Reshaping a minibinder against an ImmA/IrrE family metallo-endopeptidase

The binder covers a largely helical surface, part nonpolar and part charged, on an ImmA/IrrE family metallo-endopeptidase from Halomonas. It is a 92-residue minibinder that meets this target through its second and third helices. All structures and outcomes here are computed, with binding predicted from a model's assessment of the interface and never measured.

Target: MSCRKLTTKVTPQSRESIQCEAQSFRDTLELSAPKVPIVHIYEVLQHVAEDELDLEVLEDDELPDEEAKTFPDTRLVQVRQSVYDAAFDGHARSRFTLAHELGHYFMHRDQPASFSRATNFPIFCDSEWQADRFASELLIDRRLFDSSWSVEQIMETFGVSRKAAKIALDDKLDEEKKKGHS

Starting binder: NKELKEEFFAEFREDEKELRKILEDAEKSDLNDDAKEEIKKIANKMLKYIEEFMEKIEQTDDEEEAEEIFEYFLMAFRLALLIIQDIIKNNQ

This is the structural model for those sequences.
């Protein structure tokens, strides 16, 4: 029996490594506010990396199985028109989708060719898990809140969904418990 | 405002120095030729942007417009640094 995610094997990265990469991203950009201007980043990135990033905003029926996808080796990001418009309008889920694709763009180039056919690999080698971790750590900077915050404060401050905010808060609480003991 | 523009120009000069150091470091490195060429292309594009953006800011009288032009440049510059860092990481 096999119930497979639509994911690929990539070189391993720990939670901590991805957290550090997302924090470095934010620090390099020197953002003026906690909420990441993800659509603006995409627009400027296309300009800077003219030969290095193509963004295709496609009609939804041209991308029927996914909201967006990235081809890291050809530096192409495809996204549904409805998703791009919603992210531009500030909708949390669509902003997360765009941040997820940036994870693929920055972390998943130049993977060994043999990985494209791999199945059943550790989560630290799972491309979709890594991209989700990157998006979460990029959009929700854990250095800017503490465990006393409400889910609602995290949602409003970072422009993320309730689900994403709750996961981030739970992760912060679990981190504190592990330091306190087993 | 003349003081504001002088602050922006000081930042442009620091960014120019950083880009030229990146070019020098890449040339001296053991990166493959494709990676070096990619870094050079991005860095030289950003050096041209510095010239273009300094001219735009020099010619505008509107302080808000000058700030918008400068902030766009800063985002572009910082993203260029991220891309260059990624090229270096993937090719060492």
């Amino acid at each position: 029996m096999s119930c497979r995610k639509l994911t690929t094997k990539v070189t391993p990265q720990s939670r901590e490594s991805i957290q550090c990469e997302a924090q470095s991203f934010r620090d390099t950009l020197e953002l003026s506010a906690p909420k990441v201007p993800i659509v603006h980043i995409y627009e400027v990135l296309q300009h800077v990396a003219e030969d290095e990033l193509d963004l295709e905003v496609l009609e939804d029926d041209e991308l029927p199985d996914e909201e967006a996808k990235t081809f890291p080796d050809t530096r192409l990001v495809q996204v549904r028109q409805s998703v791009y418009d919603a992210a531009f309008d500030g909708h949390a889920r669509s902003r997360f989708t765009l941040a997820h694709e940036l994870g693929h763009y920055f972390m998943h180039r130049d993977q060994p060719a043999s990985f494209s056919r791999a199945t059943n690999f550790p989560i630290f080698c799972d491309s979709e898990w890594q991209a989700d971790r990157f998006a979460s750590e990029l959009l929700i900077d854990r250095r800017l809140f503490d465990s006393s915050w409400s889910v609602e404060q995290i949602m409003e401050t970072f422009g993320v969904s309730r689900k994403a905010a709750k996961i981030a808060l739970d992760d912060k609480l679990d981190e504190e418990k592990k330091k306190g003991h087993s | 405002n003349k003081e504001l523009k002088e602050e922006f120009f000081a930042e442009f000069r620091e960014d120019e120095k950083e880009l030229r150091k990146i070019l020098e470091d890449a040339e001296k490195s053991d990166l493959n030729d494709d990676a070096k060429e990619e870094i050079k292309k991005i860095a030289n594009k950003m050096l041209k942007y510095i010239e273009e953006f300094m001219e735009k800011i020099e010619q505008t009288d509107d302080e808000e417009e000058a700030e918008e032009i400068f902030e766009y440049f800063l985002m572009a510059f910082r993203l260029a640094l991220l891309i260059i860092q990624d090229i270096i990481k993937n090719n060492q």

Each variant carries substitutions in the binder and is compared with the parent, the best design up to that point.

1. Q: What does Tyr49→Met do in helix 2, where the tyrosine rests against the target's His47? A: Predicted binding is improved, and the variant becomes the parent. Methionine keeps the same partner. Its flexible, nonpolar chain may fit against the histidine more easily than a rigid ring does.

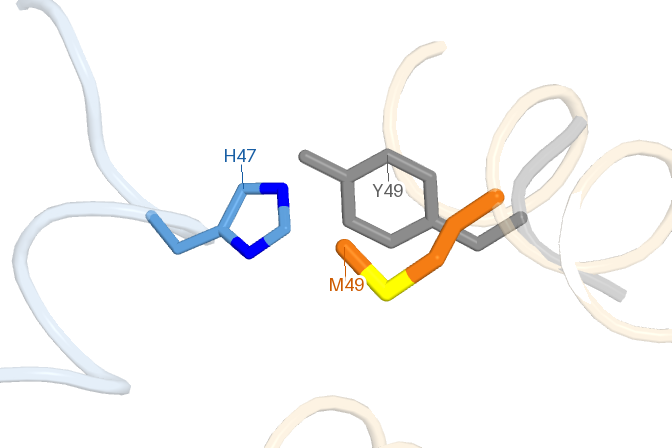
Tyr49→Met beside the target's His47, with the old side chain gray, the new one orange and target residues blue. Here and below, any dashes link polar atoms that lie close in one sampled model; the text follows the consensus of the predictions, so the two can differ.

2. Q: In helix 3, Leu82 lies against the target's Phe25, Thr28 and Leu29. How does Leu82→Met fare? A: It ranks lower and is dropped. Methionine keeps Phe25 and Thr28 but misses Leu29, and the binder's Leu79 loses touch with the target's Ile41. Packing may be looser, though these contacts need not be the whole explanation.

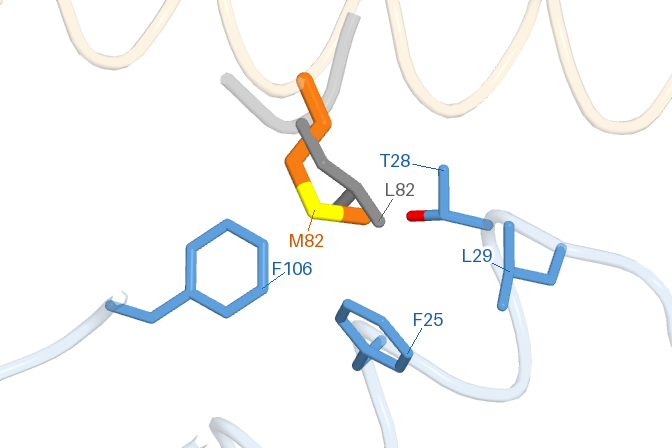
Leu82→Met with the target's Phe25, Thr28, Leu29 and Phe106.

3. Q: Ile42 touches the target's Glu52, and Ile83 its Leu45. What follows from Ile42→Leu + Ile83→Leu? A: This variant is more likely to bind, by the model, and both substitutions are carried forward. The old contacts remain, while Leu42 adds the target's Ala49 and Leu83 its Phe106. Leucine branches farther from the backbone and suits helices better than isoleucine, which may help, but neither substitution can be credited separately.

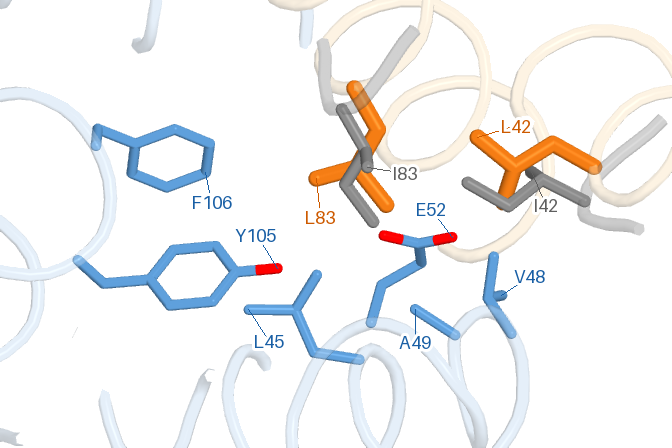
Ile42→Leu + Ile83→Leu among the target's Leu45, Ala49, Glu52 and Phe106.

4. Q: Phe53 only grazes the target's His47, as Ala76 does its Val44 and Val48. What comes of Phe53→Met + Ala76→Lys? A: The pair is predicted to be severely damaging, so the parent stays. The model can no longer place the binder with confidence. A long, charged lysine may not fit beside the valines, or losing the phenylalanine may disturb the binder's own packing; neither idea is tested alone.

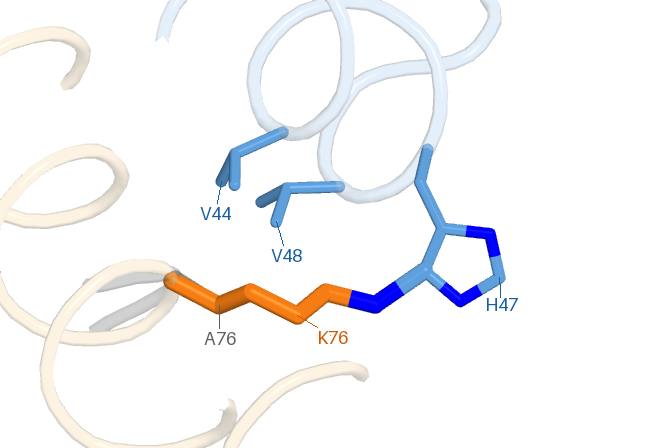
Ala76→Lys near the target's Val44, His47 and Val48.

5. Q: What is the effect of Lys41→Tyr, given that the lysine forms a salt bridge with the target's Asp51? A: Predicted binding is reduced, and Lys41 is retained. Tyrosine merely brushes the target's Glu50 and Asp51. A neutral ring cannot pair with these acidic side chains as a positive charge can, which probably explains the decline.

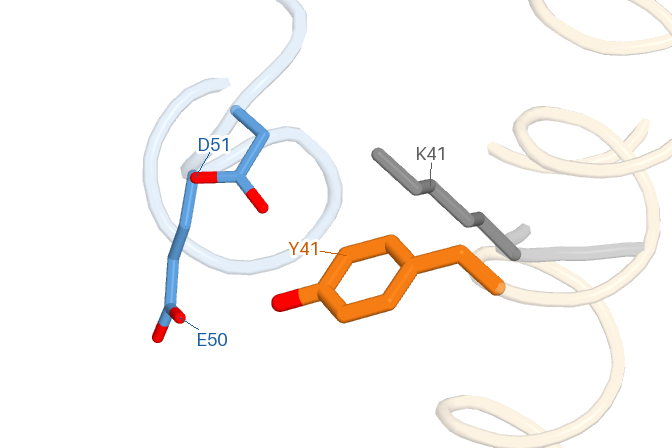
Lys41→Tyr beside the target's Glu50 and Asp51.

6. Q: Tyr72 contacts the target's His40, Val44 and His47, hydrogen bonding to the last. Arg78 lies along the target's Leu29 and Glu30, with a hydrogen bond to the former's backbone and a salt bridge to the latter. How does Tyr72→Leu + Arg78→Ala compare? A: It ranks far lower and is discarded. Leu72 touches only Val44, and Ala78 rests on the target's Thr28 and Leu29. Both positions lose their polar interactions, so either or both could be responsible.

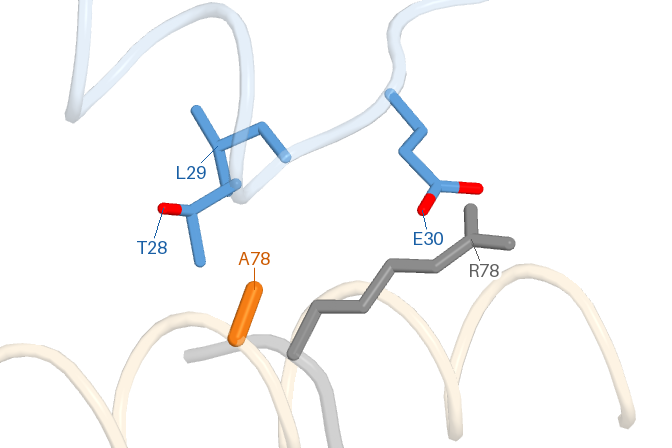
Arg78→Ala with the target's Thr28, Leu29 and Glu30.

7. Q: Near the binder's C-terminus, Asn90 makes only glancing contact with the target's Arg109. What does Asn90→Gln bring? A: Predicted binding is essentially unchanged, and the parent keeps asparagine. The longer glutamine does form a hydrogen bond to Arg109. At the edge of an interface, such a bond may be worth little more than the bonds to water it replaces.

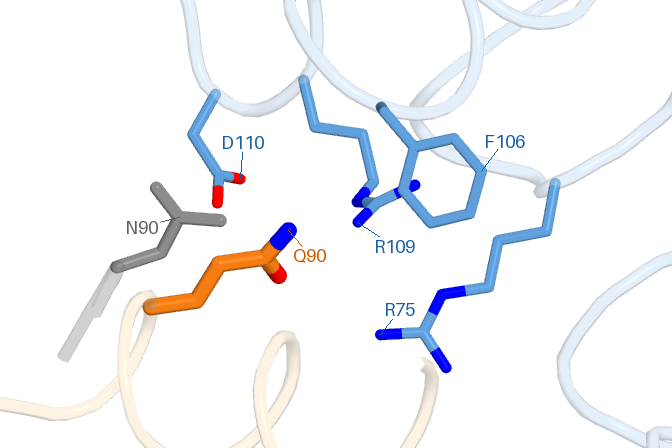
Asn90→Gln near the target's Phe106, Arg109 and Asp110.

8. Q: Tyr72 sits on the target's His40, Val44 and His47, and Leu82 now on its Phe25, Thr28 and Phe106. What happens with Tyr72→Glu + Leu82→Phe? A: The model finds this variant much less likely to bind, and it is set aside. Glu72 has no lasting target contact, whereas Phe82 keeps leucine's partners and adds the target's Ser24. Loss of the tyrosine is a plausible cause, as in variant 6, but the bulky phenylalanine may contribute: the neighboring Leu83 loses the target's Leu45.

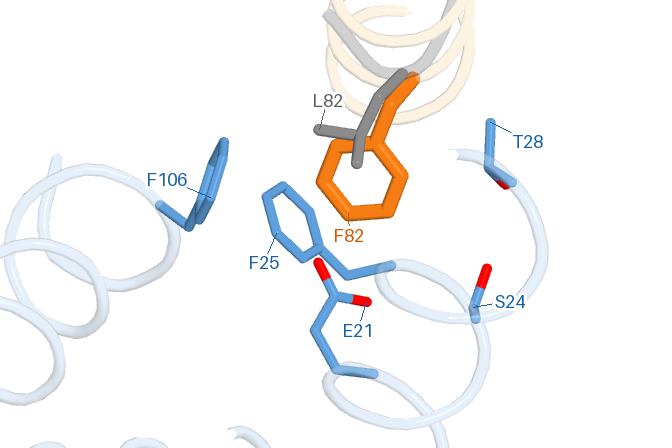
Leu82→Phe among the target's Ser24, Phe25, Thr28 and Phe106.

9. Q: Met75 nestles against the target's His40, Ile41 and Val44. Where does Met75→His rank? A: Lower than the parent, so methionine stays. Histidine hydrogen bonds to His40 and still touches Val44, but both it and the binder's Leu79 are out of contact with Ile41. The new bond apparently does not repay the lost nonpolar packing.

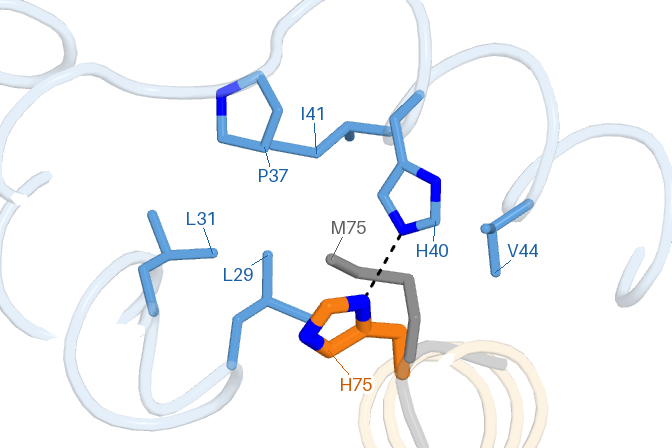
Met75→His beside the target's His40, Ile41 and Val44.

10. Q: Lys41 pairs with the target's Asp51, while Ala80 lies just within reach of its Val48. What does the model make of Lys41→Met + Ala80→Gln? A: The combination is predicted to be damaging and is not kept. The binder adopts a different pose, with Gln80 hydrogen bonding to the backbone of the target's Leu29 and Glu30, and Met41 finding no consistent partner. The missing salt bridge or crowding at position 80 might each unsettle the original arrangement.

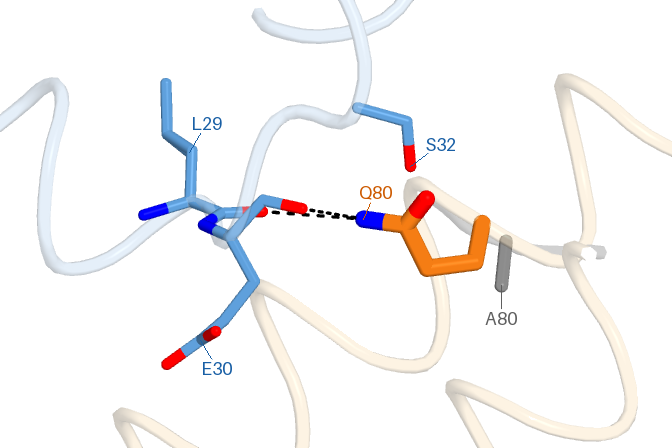
Ala80→Gln near the target's Leu29, Glu30 and Ser32, with the old binder laid onto the new pose.

11. Q: Asp86 leans on the target's Phe106 and makes a salt bridge with its Arg109. What is the result of Asp86→Ser? A: The substitution is predicted to be advantageous and joins the parent. Serine still touches Phe106, and hydrogen bonds to that residue's backbone and to Arg109. Meanwhile the binder's Glu38 gains a salt bridge with Arg109. A small, neutral hydroxyl probably costs less to bury beside an aromatic ring than a carboxylate does.

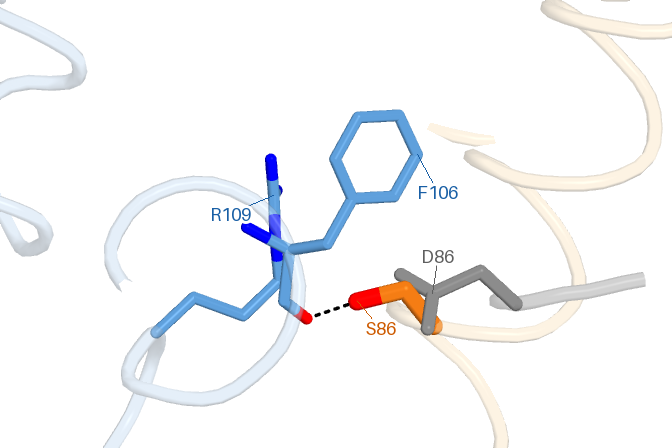
Asp86→Ser with the target's Phe106 and Arg109.

12. Q: In this parent, Leu82 touches the target's Phe25, Thr28, Leu29 and Phe106. How is Leu82→Lys received? A: It is predicted to be tolerated, with no clear gain, so leucine remains. Lysine lies along Phe25 and Thr28 and hydrogen bonds to the target's Ser24. That bond may offset the lost Leu29 and Phe106 contacts, a compensation not seen with methionine in an earlier parent.

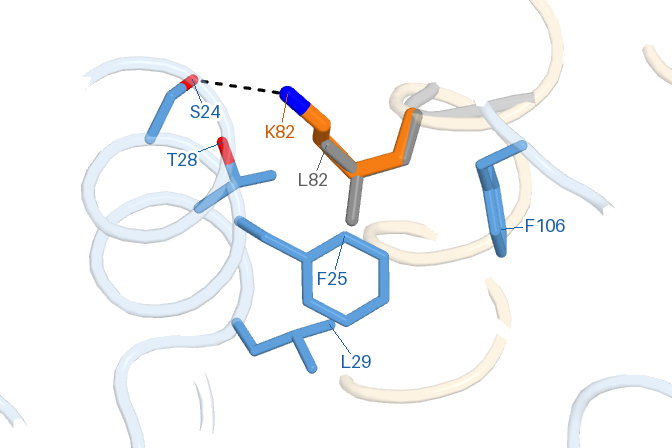
Leu82→Lys among the target's Ser24, Phe25, Thr28, Leu29 and Phe106.

13. Q: Leu79 is surrounded by the target's Leu29, Ile41, Val44 and Leu45, and Ile87 skims its Arg109. What does Leu79→Gln + Ile87→Val do? A: Predicted binding is reduced, and neither substitution is adopted. Gln79 hydrogen bonds to the backbone of Ile41 and Leu45 but loses Leu29, while Val87 has no stable contact. A polar amide in so greasy a site is the likelier cause, although the pairing leaves that unproven.

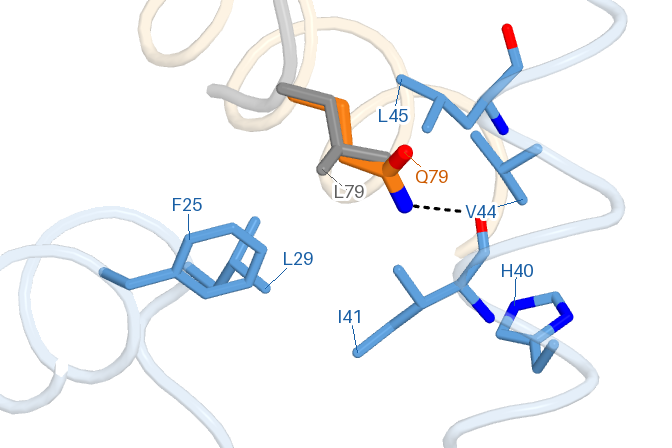
Leu79→Gln amid the target's Leu29, Ile41, Val44 and Leu45.

14. Q: Glu38 forms salt bridges with the target's Arg75 and Arg109, while touching its like-charged Glu52 and lying near its Asp110. How does Glu38→Tyr turn out? A: The variant is less likely to bind, by the model, and glutamate is kept. Tyrosine touches only Glu52, and the binder's Ser86 also loses its hydrogen bond to Arg109. Attraction to the arginines seems to outweigh repulsion from the nearby acids.

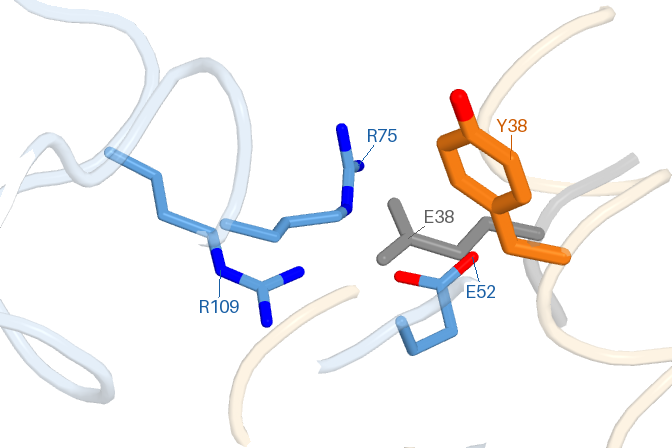
Glu38→Tyr with the target's Glu52, Arg75 and Arg109.

15. Q: Met49 rests on the target's His47. What does Met49→Gln change? A: It ranks lower, leaving methionine in place. Glutamine hydrogen bonds to His47, but the binder's Lys45 trades its packing against the target's His47 and Glu50 for bonds to the target backbone, and Lys41 loses a salt bridge with the target's Glu52. Taken with the original tyrosine, this suggests a preference for a flexible, nonpolar side chain.

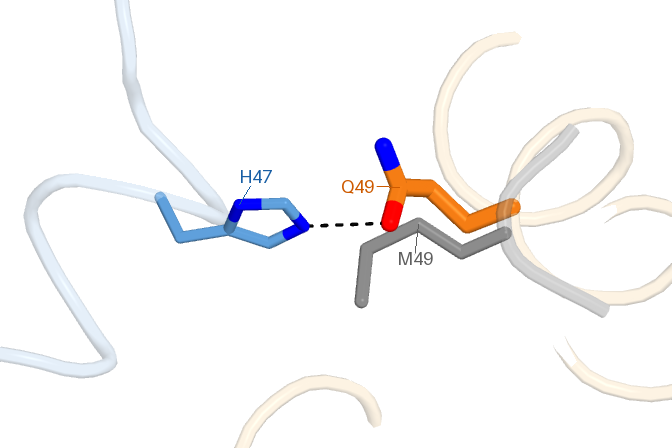
Met49→Gln beside the target's His47.

16. Q: Arg78 runs along the target's Thr28, Leu29 and Glu30, hydrogen bonding to the Leu29 backbone and pairing with Glu30. What about Arg78→Lys? A: Predicted binding is about the same, and the parent is retained. Lysine gives up the backbone bond but preserves the salt bridge and the contacts with Thr28 and Leu29. A long, positive side chain appears to be enough.

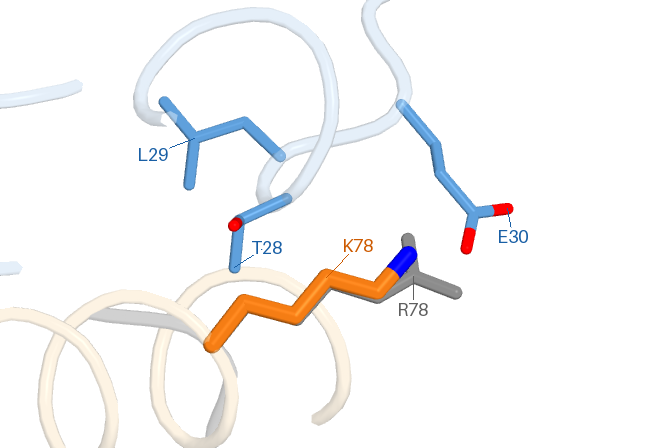
Arg78→Lys with the target's Thr28, Leu29 and Glu30.

The best design overall is variant 11, which carries Ile42→Leu + Tyr49→Met + Ile83→Leu + Asp86→Ser. It ranks far higher than the starting binder, and its predicted interface is confident.

Final binder: NKELKEEFFAEFREDEKELRKILEDAEKSDLNDDAKEEIKKLANKMLKMIEEFMEKIEQTDDEEEAEEIFEYFLMAFRLALLLIQSIIKNNQ

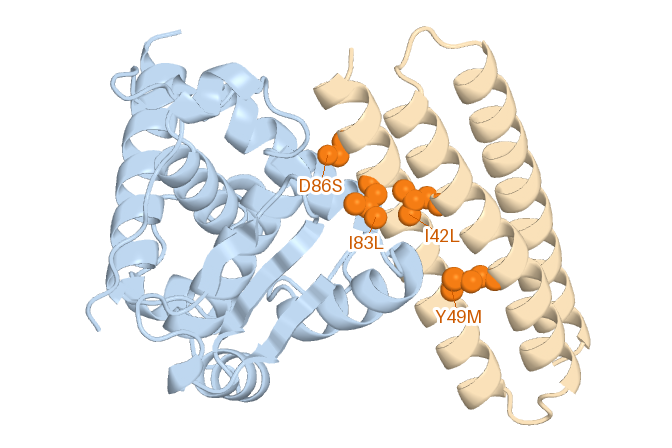
The whole final complex, with the target pale blue, the binder pale orange and side chains that differ from the start as orange spheres.

What, then, does this target want? The predictions favor a nonpolar center, with the binder's Met75, Leu79 and Leu83 covering the target's Leu29, Ile41, Val44, Leu45 and Phe106. Beside it, binder position 82 takes leucine or lysine, and position 86 prefers serine to aspartate. The target's His47 is best met by methionine at binder position 49. The binder's Tyr72 also looks worth keeping, and Leu42 worth including, though neither is tested alone.

Around the rim, the predictions favor complementary charges: the binder's Glu38 facing the target's Arg75 and Arg109, Lys41 facing its Asp51 and Glu52, and arginine or lysine at 78 facing its Glu30. They argue against replacing Glu38 or Lys41 with tyrosine, against methionine at 82 and, more tentatively, against enlarging Ala76 or Ala80. They also discourage exchanging nonpolar packing for a hydrogen bond at binder positions 49, 75 and probably 79.